The target is the bacterial ribosomal silencing factor RsfS.

Target sequence: MGVARPSAPPKAGDALPQPPRRKRPTAERHSSETVHTALAVARAALEKKAANLEIIDLVGKADYADYLVLMSANTDRHVRAIADEIQDELRKQKIRPLSVEGLTAGTWVLLDYGDVVVHVFQESSRALYDIDGLWLDAARVPVPADAPVAKT

Starting minibinder sequence: MKMYIGPYGAPVLYRRKGNKLSALIFLEDKNGRPRPPFVEIEIPEDMSEEEIRKLINKYVEEFYKEVQ

Structure prediction before any mutation:
């Protein structure tokens, strides 16, 4: 009656593993390179008028990513314009996405930069999926207000 | 990172980093409120994409029971 080490996925009726709880480190003690990437994403998105932009600090909370960058757009064309600007800007910095995912309706684009994951939503889709609520207890990285006109 | 539609029409977003699997599952409770559970577990590195989705779908079933 001993517990054997499974070599296959759990069977129906077996208890699934519980995800471990994670400690929360402070955001300001983490890699400046990954937060710099998240801030570059934010700047590019704001150049294309992304709204309600949030950078969520997941360091110590998940292996999924170090930072999530969430933002809202008005239309599917606006979603694409933001996603294109982000990719163009990061390419200038020699940063390429691992993957790009999108719904054909144009309501949600995901840009996967490894430790930084970007979600560009039409506003209605953002409320529907509620990633903000999932990570309500995570710290937010301060984002500069609208891109300053003084950058010349 | 990959997306698909799982049981109960729930969108699933997942990624594998080596032997770590992360999944975000977009469920609603019985009142229609969003309840996106998040799972991180260890898996064999050679698990196929089809096997991964079947495993995630088992988690979807368990979480669905919990939010109903």
């Amino acid at each position: 009656m001993g517990v054997a080490r499974p070599s296959a996925p759990p069977k129906a009726g077996d208890a699934l593993p519980q995800p471990p709880r994670r400690k929360r480190p402070t955001a300001e003690r983490h890699s400046s390179e990954t937060v710099h990437t998240a801030l570059a994403v934010a700047r590019a998105a704001l150049e294309k008028k992304a709204a309600n932009l949030e950078i969520i600090d997941l360091v110590g909370k998940a292996d999924y990513a170090d930072y999530l960058v969430l933002m809202s757009a008005n239309t599917d064309r606006h979603v694409r314009a933001i996603a294109d600007e982000i990719q163009d800007e990061l390419r200038k910095q020699k940063i390429r996405p691992l993957s790009v995912e999108g719904l054909t309706a144009g309501t949600w684009v995901l840009l996967d930069y490894g430790d930084v994951v970007v979600h560009v939503f039409q506003e209605s889709s953002r409320a529907l999926y509620d990633i903000d609520g999932l990570w309500l207890d995570a710290a937010r990285v301060p984002v500069p207000a609208d891109a300053p006109v003084a950058k010349t | 990172m990959k997306m698909y539609i799982g049981p109960y029409g729930a969108p699933v977003l997942y990624r594998r980093k080596g032997n770590k699997l992360s999944a975000l599952i977009f469920l609603e409770d019985k009142n229609g409120r969003p309840r996106p559970p998040f799972v991180e577990i260890e898996i064999p590195e050679d698990m196929s994409e089809e096997e991964i989705r079947k495993l995630i779908n088992k988690y979807v079933e368990e979480f669905y029971k919990e939010v109903q």

All structures and binding outcomes described here are computed, not measured.

The starting design is the first reference for comparison. Its P36, on strand 4, only grazes the target's Y129, D130 and L134. Does P36→N render the binder less effective at binding the target?

Prediction: No, about equally effective, so the reference stays. The binder shifts, and N36 hydrogen-bonds to the backbone of target Y129 and D130. These bonds may only repay the cost of taking polar groups out of water.

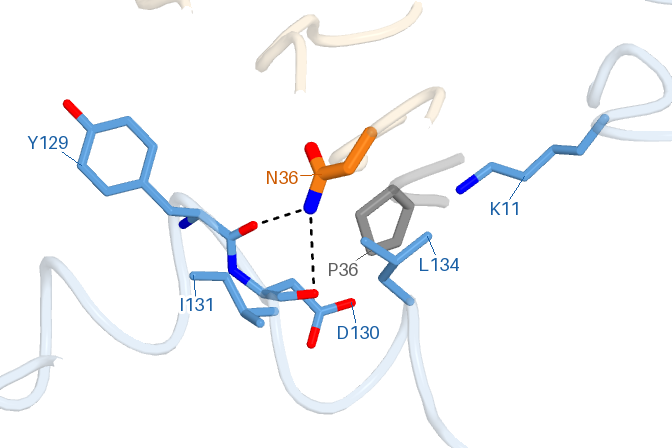
P36→N, with the old side chain gray, the new one orange, and target residues including Y129, D130 and L134 blue. Here and below, any dashes link polar atoms that lie close in one sampled model; a bond that most other predictions lack is treated as absent in the text.

Binder M3, on strand 1, rests against the target's E101, L103 and W108. Is binding enhanced by the M3→K mutant?

Prediction: No, diminished. K3 keeps only E101, and in the shifted pose binder L24 and P34 lose target L134 and D130, respectively. A charged tip probably suits the leucine and tryptophan less well than methionine does.

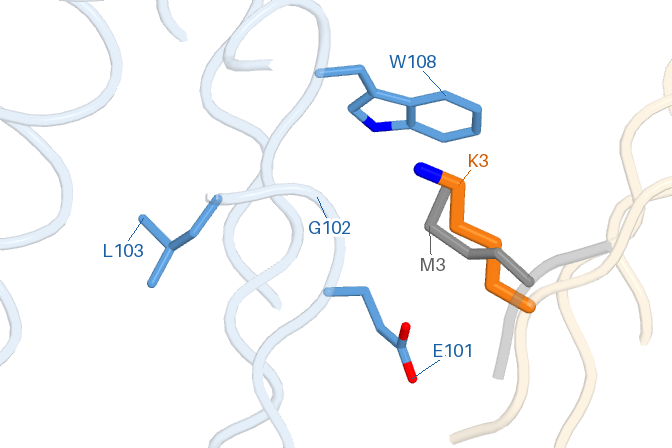
M3→K beside target E101, L103 and W108.

On strand 3, binder F26 nestles among the target's W108, Y129 and I131. Does the F26→S mutant enhance binding?

Prediction: No, it reduces binding. No reliable pose emerges, but small, polar serine presumably leaves this hydrophobic patch uncovered.

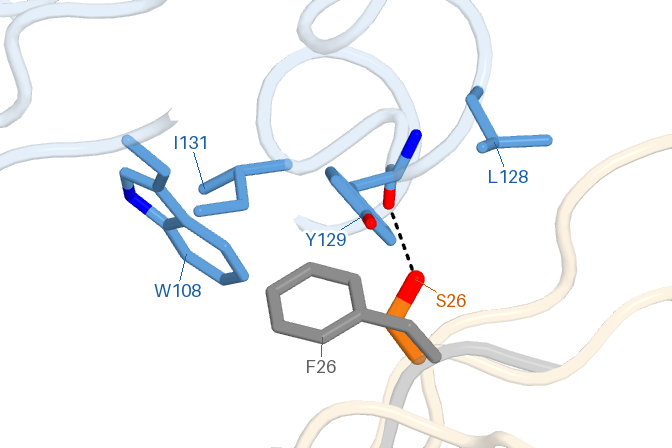
F26→S with target W108, Y129 and I131.

Binder R15, on strand 2, forms a salt bridge with target D112, hydrogen-bonds to the backbone of Y64 and G114, and leans on Y64. Assuming the R15→E mutant were built, would it beat the reference at binding?

Prediction: Probably not; it would fall far short. The mutant cannot be placed with confidence. Glutamate cannot donate arginine's hydrogen bonds, and its charge would likely repel D112.

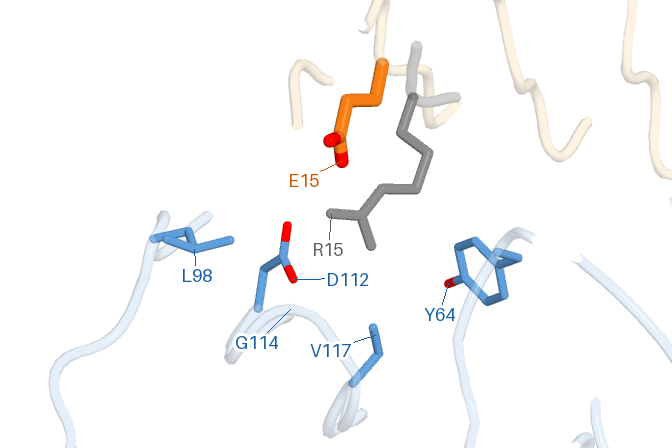
R15→E with target Y64, D112 and G114.

The ring of binder F26 lies against target W108, Y129 and I131. How would you describe the impact of F26→V on binding?

Prediction: Negative, most likely. V26 reaches only Y129. As the pose moves, binder P36 settles against target D130 and binder L24 loses target L134. Together with the serine result, this suggests that the patch needs bulk as well as hydrophobicity.

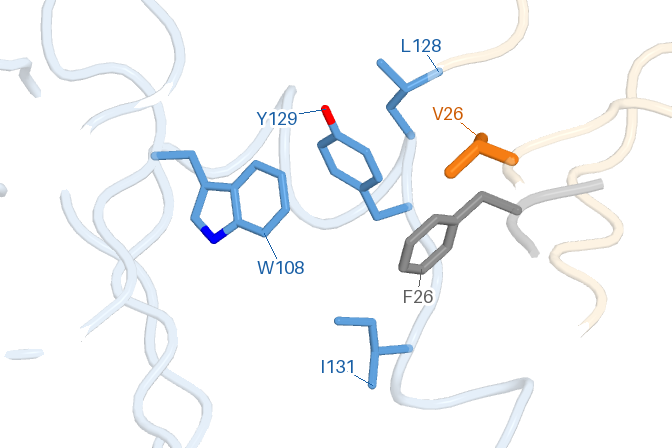
F26→V beside target W108, Y129 and I131.

Binder P36 sits loosely by target Y129, D130 and L134. Does the P36→R mutant represent an improvement in binding?

Prediction: No, a regression. R36 hydrogen-bonds to the backbone of target L128 and Y129. Binder R15 adds packing against target G114, while binder P34 loses target D130. Accommodating a long, flexible side chain may cost more than the new bonds return.

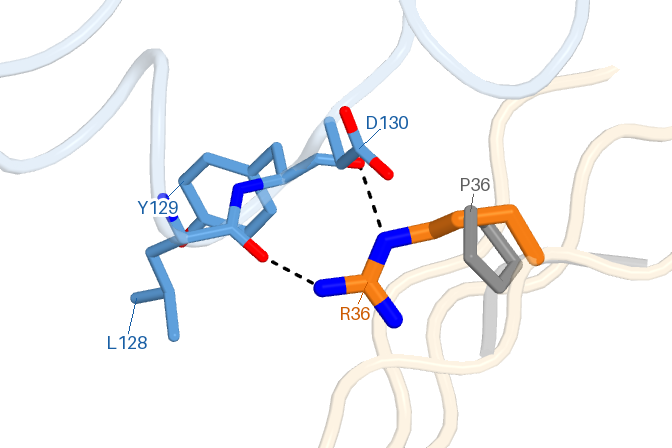
P36→R near target L128, Y129 and D130, with the old binder laid onto the new pose.

Binder F38, on strand 4, fits against the target's A62, Y64, L134 and W135. Does F38→T render the binder less effective?

Prediction: Yes, less effective. T38 merely brushes target P19. In the altered pose binder P11 gains target W108, but binder M3, R15 and K17 lose contacts with target L103, Y64 and D63, respectively. The ring probably seats the binder by spanning two target segments, which threonine is too small to do.

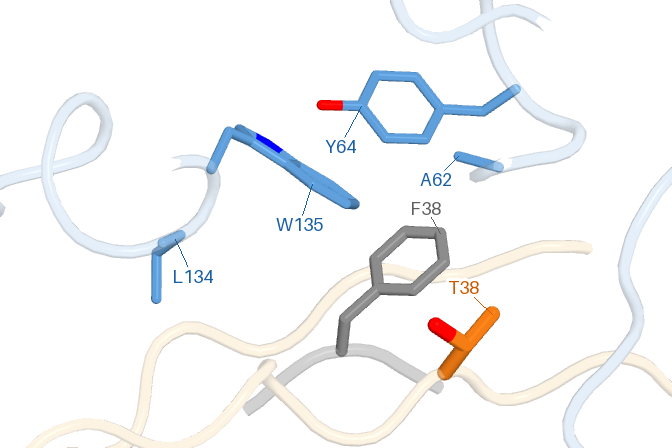
F38→T with target A62, Y64, L134 and W135.

Binder M1, in the terminal loop, tucks against target Y64, L110, D112 and V117, while its backbone hydrogen-bonds to S99 and D112. Is binding enhanced by the M1→W mutant?

Prediction: No, diminished. The new pose is too uncertain to show contacts. A broad, rigid indole may not fit where slender methionine can bend into place.

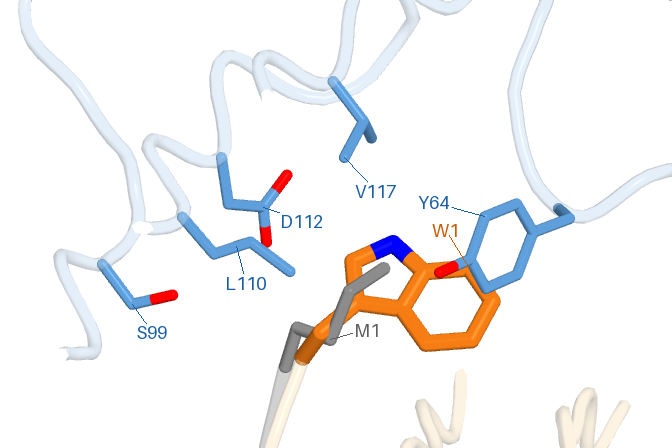
M1→W laid onto the earlier design's pose, among target Y64, S99, L110, D112 and V117.

Binder L24, on strand 3, touches I131 and L134 in a helical part of the target. Does the L24→V mutant enhance binding?

Prediction: Yes, it enhances binding, and this mutant becomes the reference. V24 meets target Y64 and L134 in a shifted pose, and binder E66 gains target K11. Valine is shorter and well suited to strands, so it may let the sheet settle more comfortably while keeping the contact hydrophobic.

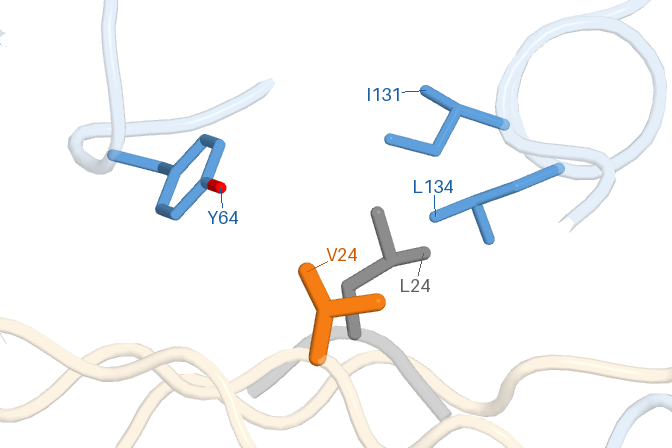
L24→V with target Y64, I131 and L134.

In this reference, binder P36 lightly touches target S7, Y129, D130 and L134. Assuming the P36→Y mutant were built, would it beat the reference at binding?

Prediction: Probably not; it would fall far short. No dependable pose is found. With asparagine tolerated and both arginine and tyrosine unfavorable, limited room is a plausible explanation, especially for a rigid ring.

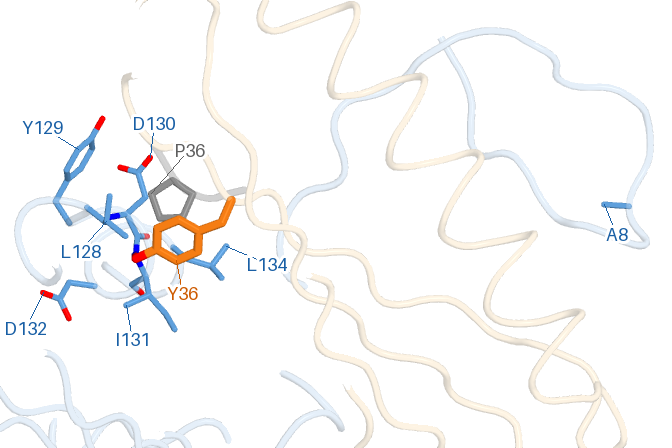
P36→Y among target residues including Y129, D130 and L134.

Binder P11, on strand 2, lies against target R5 and Y129. How would you describe the impact of P11→R on binding?

Prediction: Negative, most likely. R11 contacts target W108 and Y129 and hydrogen-bonds to the latter. The pose moves, with binder R35 gaining target G133 and L134, and binder P34 losing target D130. These contacts, largely gains, do not readily explain the decline.

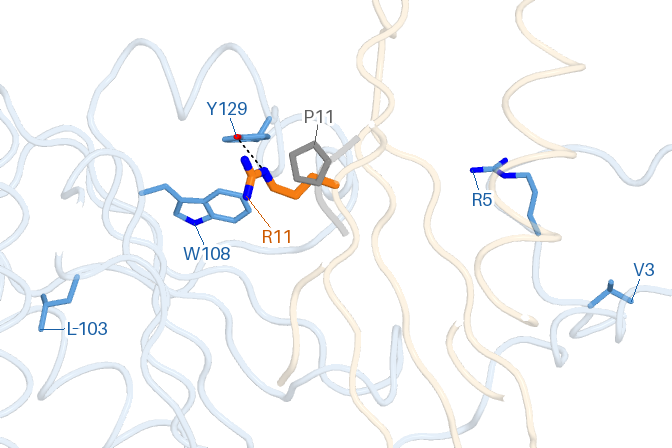
P11→R near target R5, W108 and Y129.

Binder E28, on strand 3, lies along R5, P6 and S7 near the target's N-terminus and hydrogen-bonds to their backbone. Does the E28→K mutant represent an improvement in binding?

Prediction: Yes, an improvement, and the edit joins L24→V in the reference. The binder repositions, K28 rests on target L128 instead, and binder Y59 loses target L16. Lysine's long hydrocarbon stem may suit L128, though the contacts alone do not account for the gain.

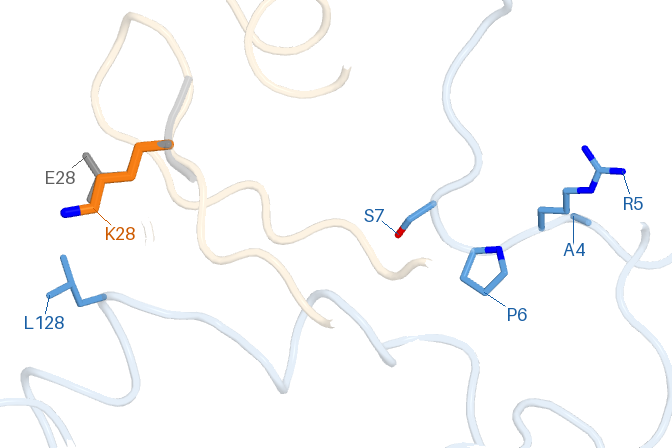
E28→K with target R5, P6, S7 and L128.

F63, on the binder's helix, presses against target S7, A8 and P9. Does F63→H render the binder less effective?

Prediction: Yes, less effective. H63 finds no lasting partner on the target. In the shifted pose binder M3 gains target W108 and binder P34 loses target L128. The more polar ring may be a poorer match for alanine and proline.

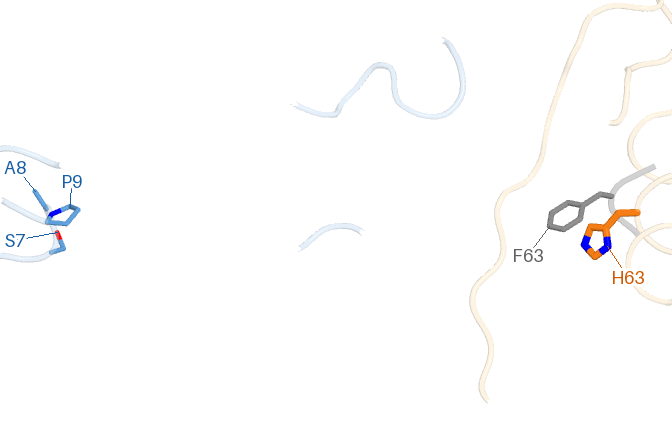
F63→H beside target S7, A8 and P9.

Binder P37, on strand 4, just skims target S7 and L134. Is binding enhanced by the P37→K mutant?

Prediction: Yes, enhanced, and the edit is carried into the reference. K37 itself only grazes L134, but the pose changes. Binder K17 gains a hydrogen bond to the backbone of target Y64, binder P36 settles on target L134, and binder K28 leaves target L128. The benefit seems indirect, perhaps because removing proline lets the strand adjust.

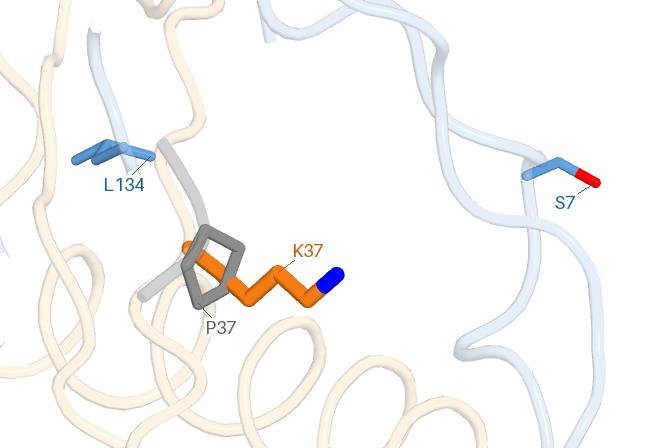
P37→K with target S7 and L134.

Binder E42, also on strand 4, has no consistent contact with the target. Does the E42→Q mutant enhance binding?

Prediction: No, binding is essentially unaltered, and the reference stays. The pose shifts, and Q42 makes only glancing contact with target L16. The charge here probably lies too far from the main interface to matter much.

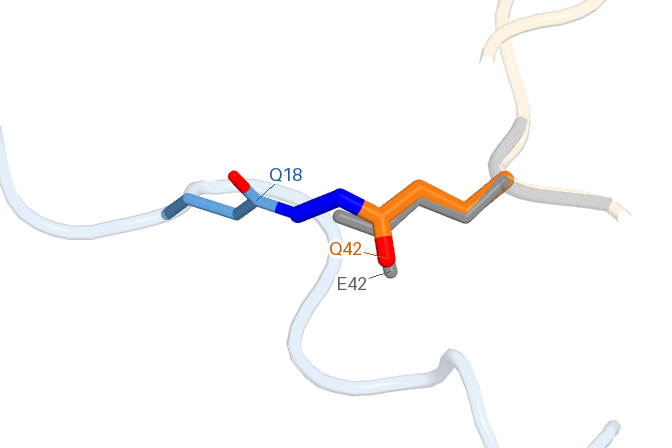
E42→Q near target Q18, with the old binder laid onto the new pose.

Binder R15 still pairs with target D112, and it lies against target Y64 and G114 while bonding to their backbone. Assuming the R15→Q mutant were built, would it beat the reference at binding?

Prediction: Probably not; it would fall far short. Its placement on the target is unresolved. Because glutamine is neutral, repulsion alone is unlikely to explain the earlier glutamate result; the loss of arginine's own interactions probably matters in both.

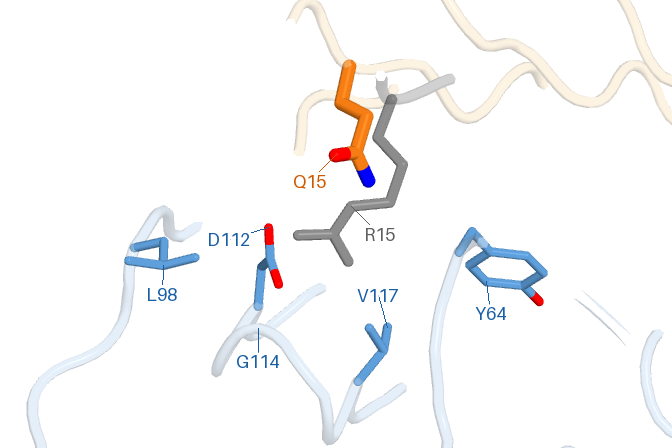
R15→Q with target Y64, D112 and G114.

Binder R15 links target Y64, D112 and G114 through a single side chain. How would you describe the impact of R15→H on binding?

Prediction: Strongly negative, most likely. H15 scarcely reaches Y64. The binder shifts, and its M3, L13 and K17 lose contacts with target L103, L110 and Y64, respectively. All three replacements suggest that this site needs arginine's combination of reach, positive charge and hydrogen-bond donors.

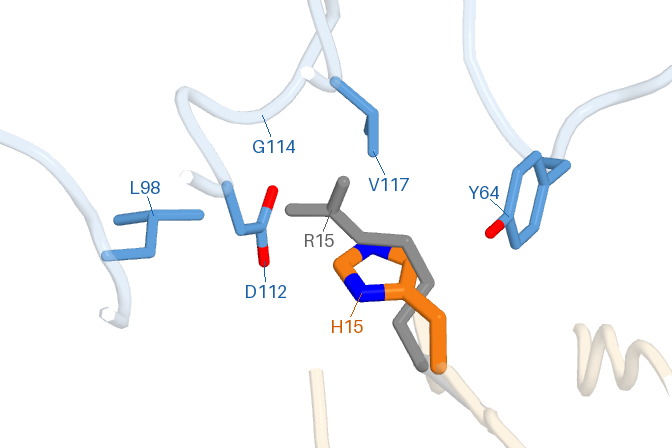
R15→H beside target Y64, D112 and G114.

K65, on the binder's helix, makes no persistent contact with the target. Does the K65→R mutant represent an improvement in binding?

Prediction: No; binding is neither clearly better nor worse, and the edit is not kept. R65 also lacks a stable partner, so exchanging one positive side chain for another probably changes little.

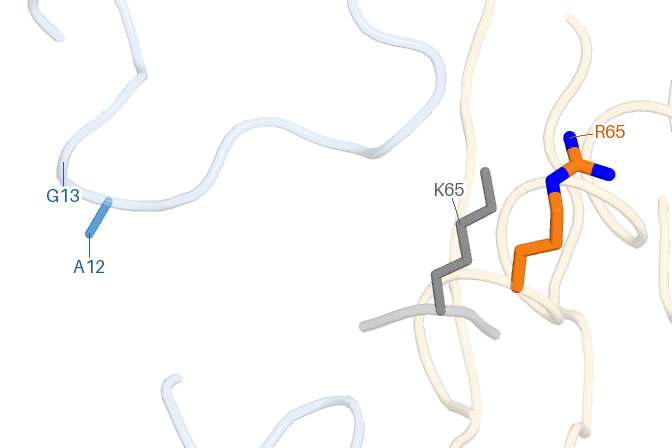
K65→R near target A12 and G13.

The best design overall carries L24→V, E28→K and P37→K. It is predicted to bind far better than the starting design, and its interface is modelled with confidence.

Final sequence: MKMYIGPYGAPVLYRRKGNKLSAVIFLKDKNGRPRPKFVEIEIPEDMSEEEIRKLINKYVEEFYKEVQ

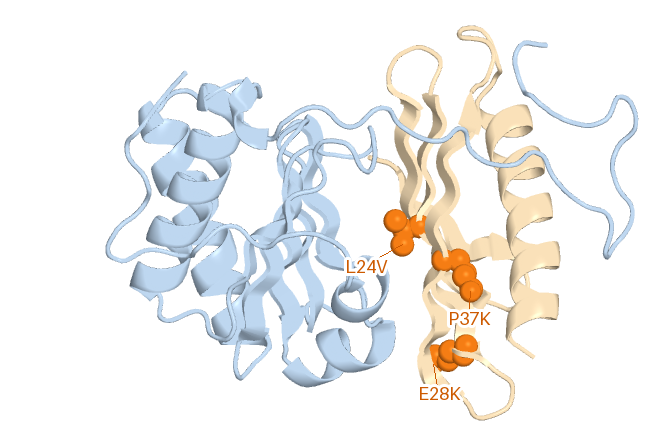
The final complex, with the target pale blue, the binder pale orange, and the side chains changed by L24→V, E28→K and P37→K as orange spheres.

The predictions favor a binder whose sheet covers the target's hydrophobic surface and holds on to the acidic residues beside it. Arginine at binder position 15 appears central, pairing with target D112 and bonding to the backbone of Y64 and G114. Binder K17 and K20 add modelled salt bridges to target D115 and D63, although no edit tests them. Large aromatic side chains are favored at binder position 26, against target W108, Y129 and I131, and at position 38, against target A62, Y64, L134 and W135.

Elsewhere on the binder, the predictions favor flexible methionines at 1 and 3, compact valine at 24, proline at 11 and phenylalanine at 63. Position 36 does best with something small, such as proline or asparagine. Lysines at 28 and 37 are favored despite little direct contact in the final model. The computed results argue against replacing R15, shrinking F26 or F38, putting a positive charge at 3, or adding bulk at 1, 11 or 36, even where a larger side chain offers new hydrogen bonds.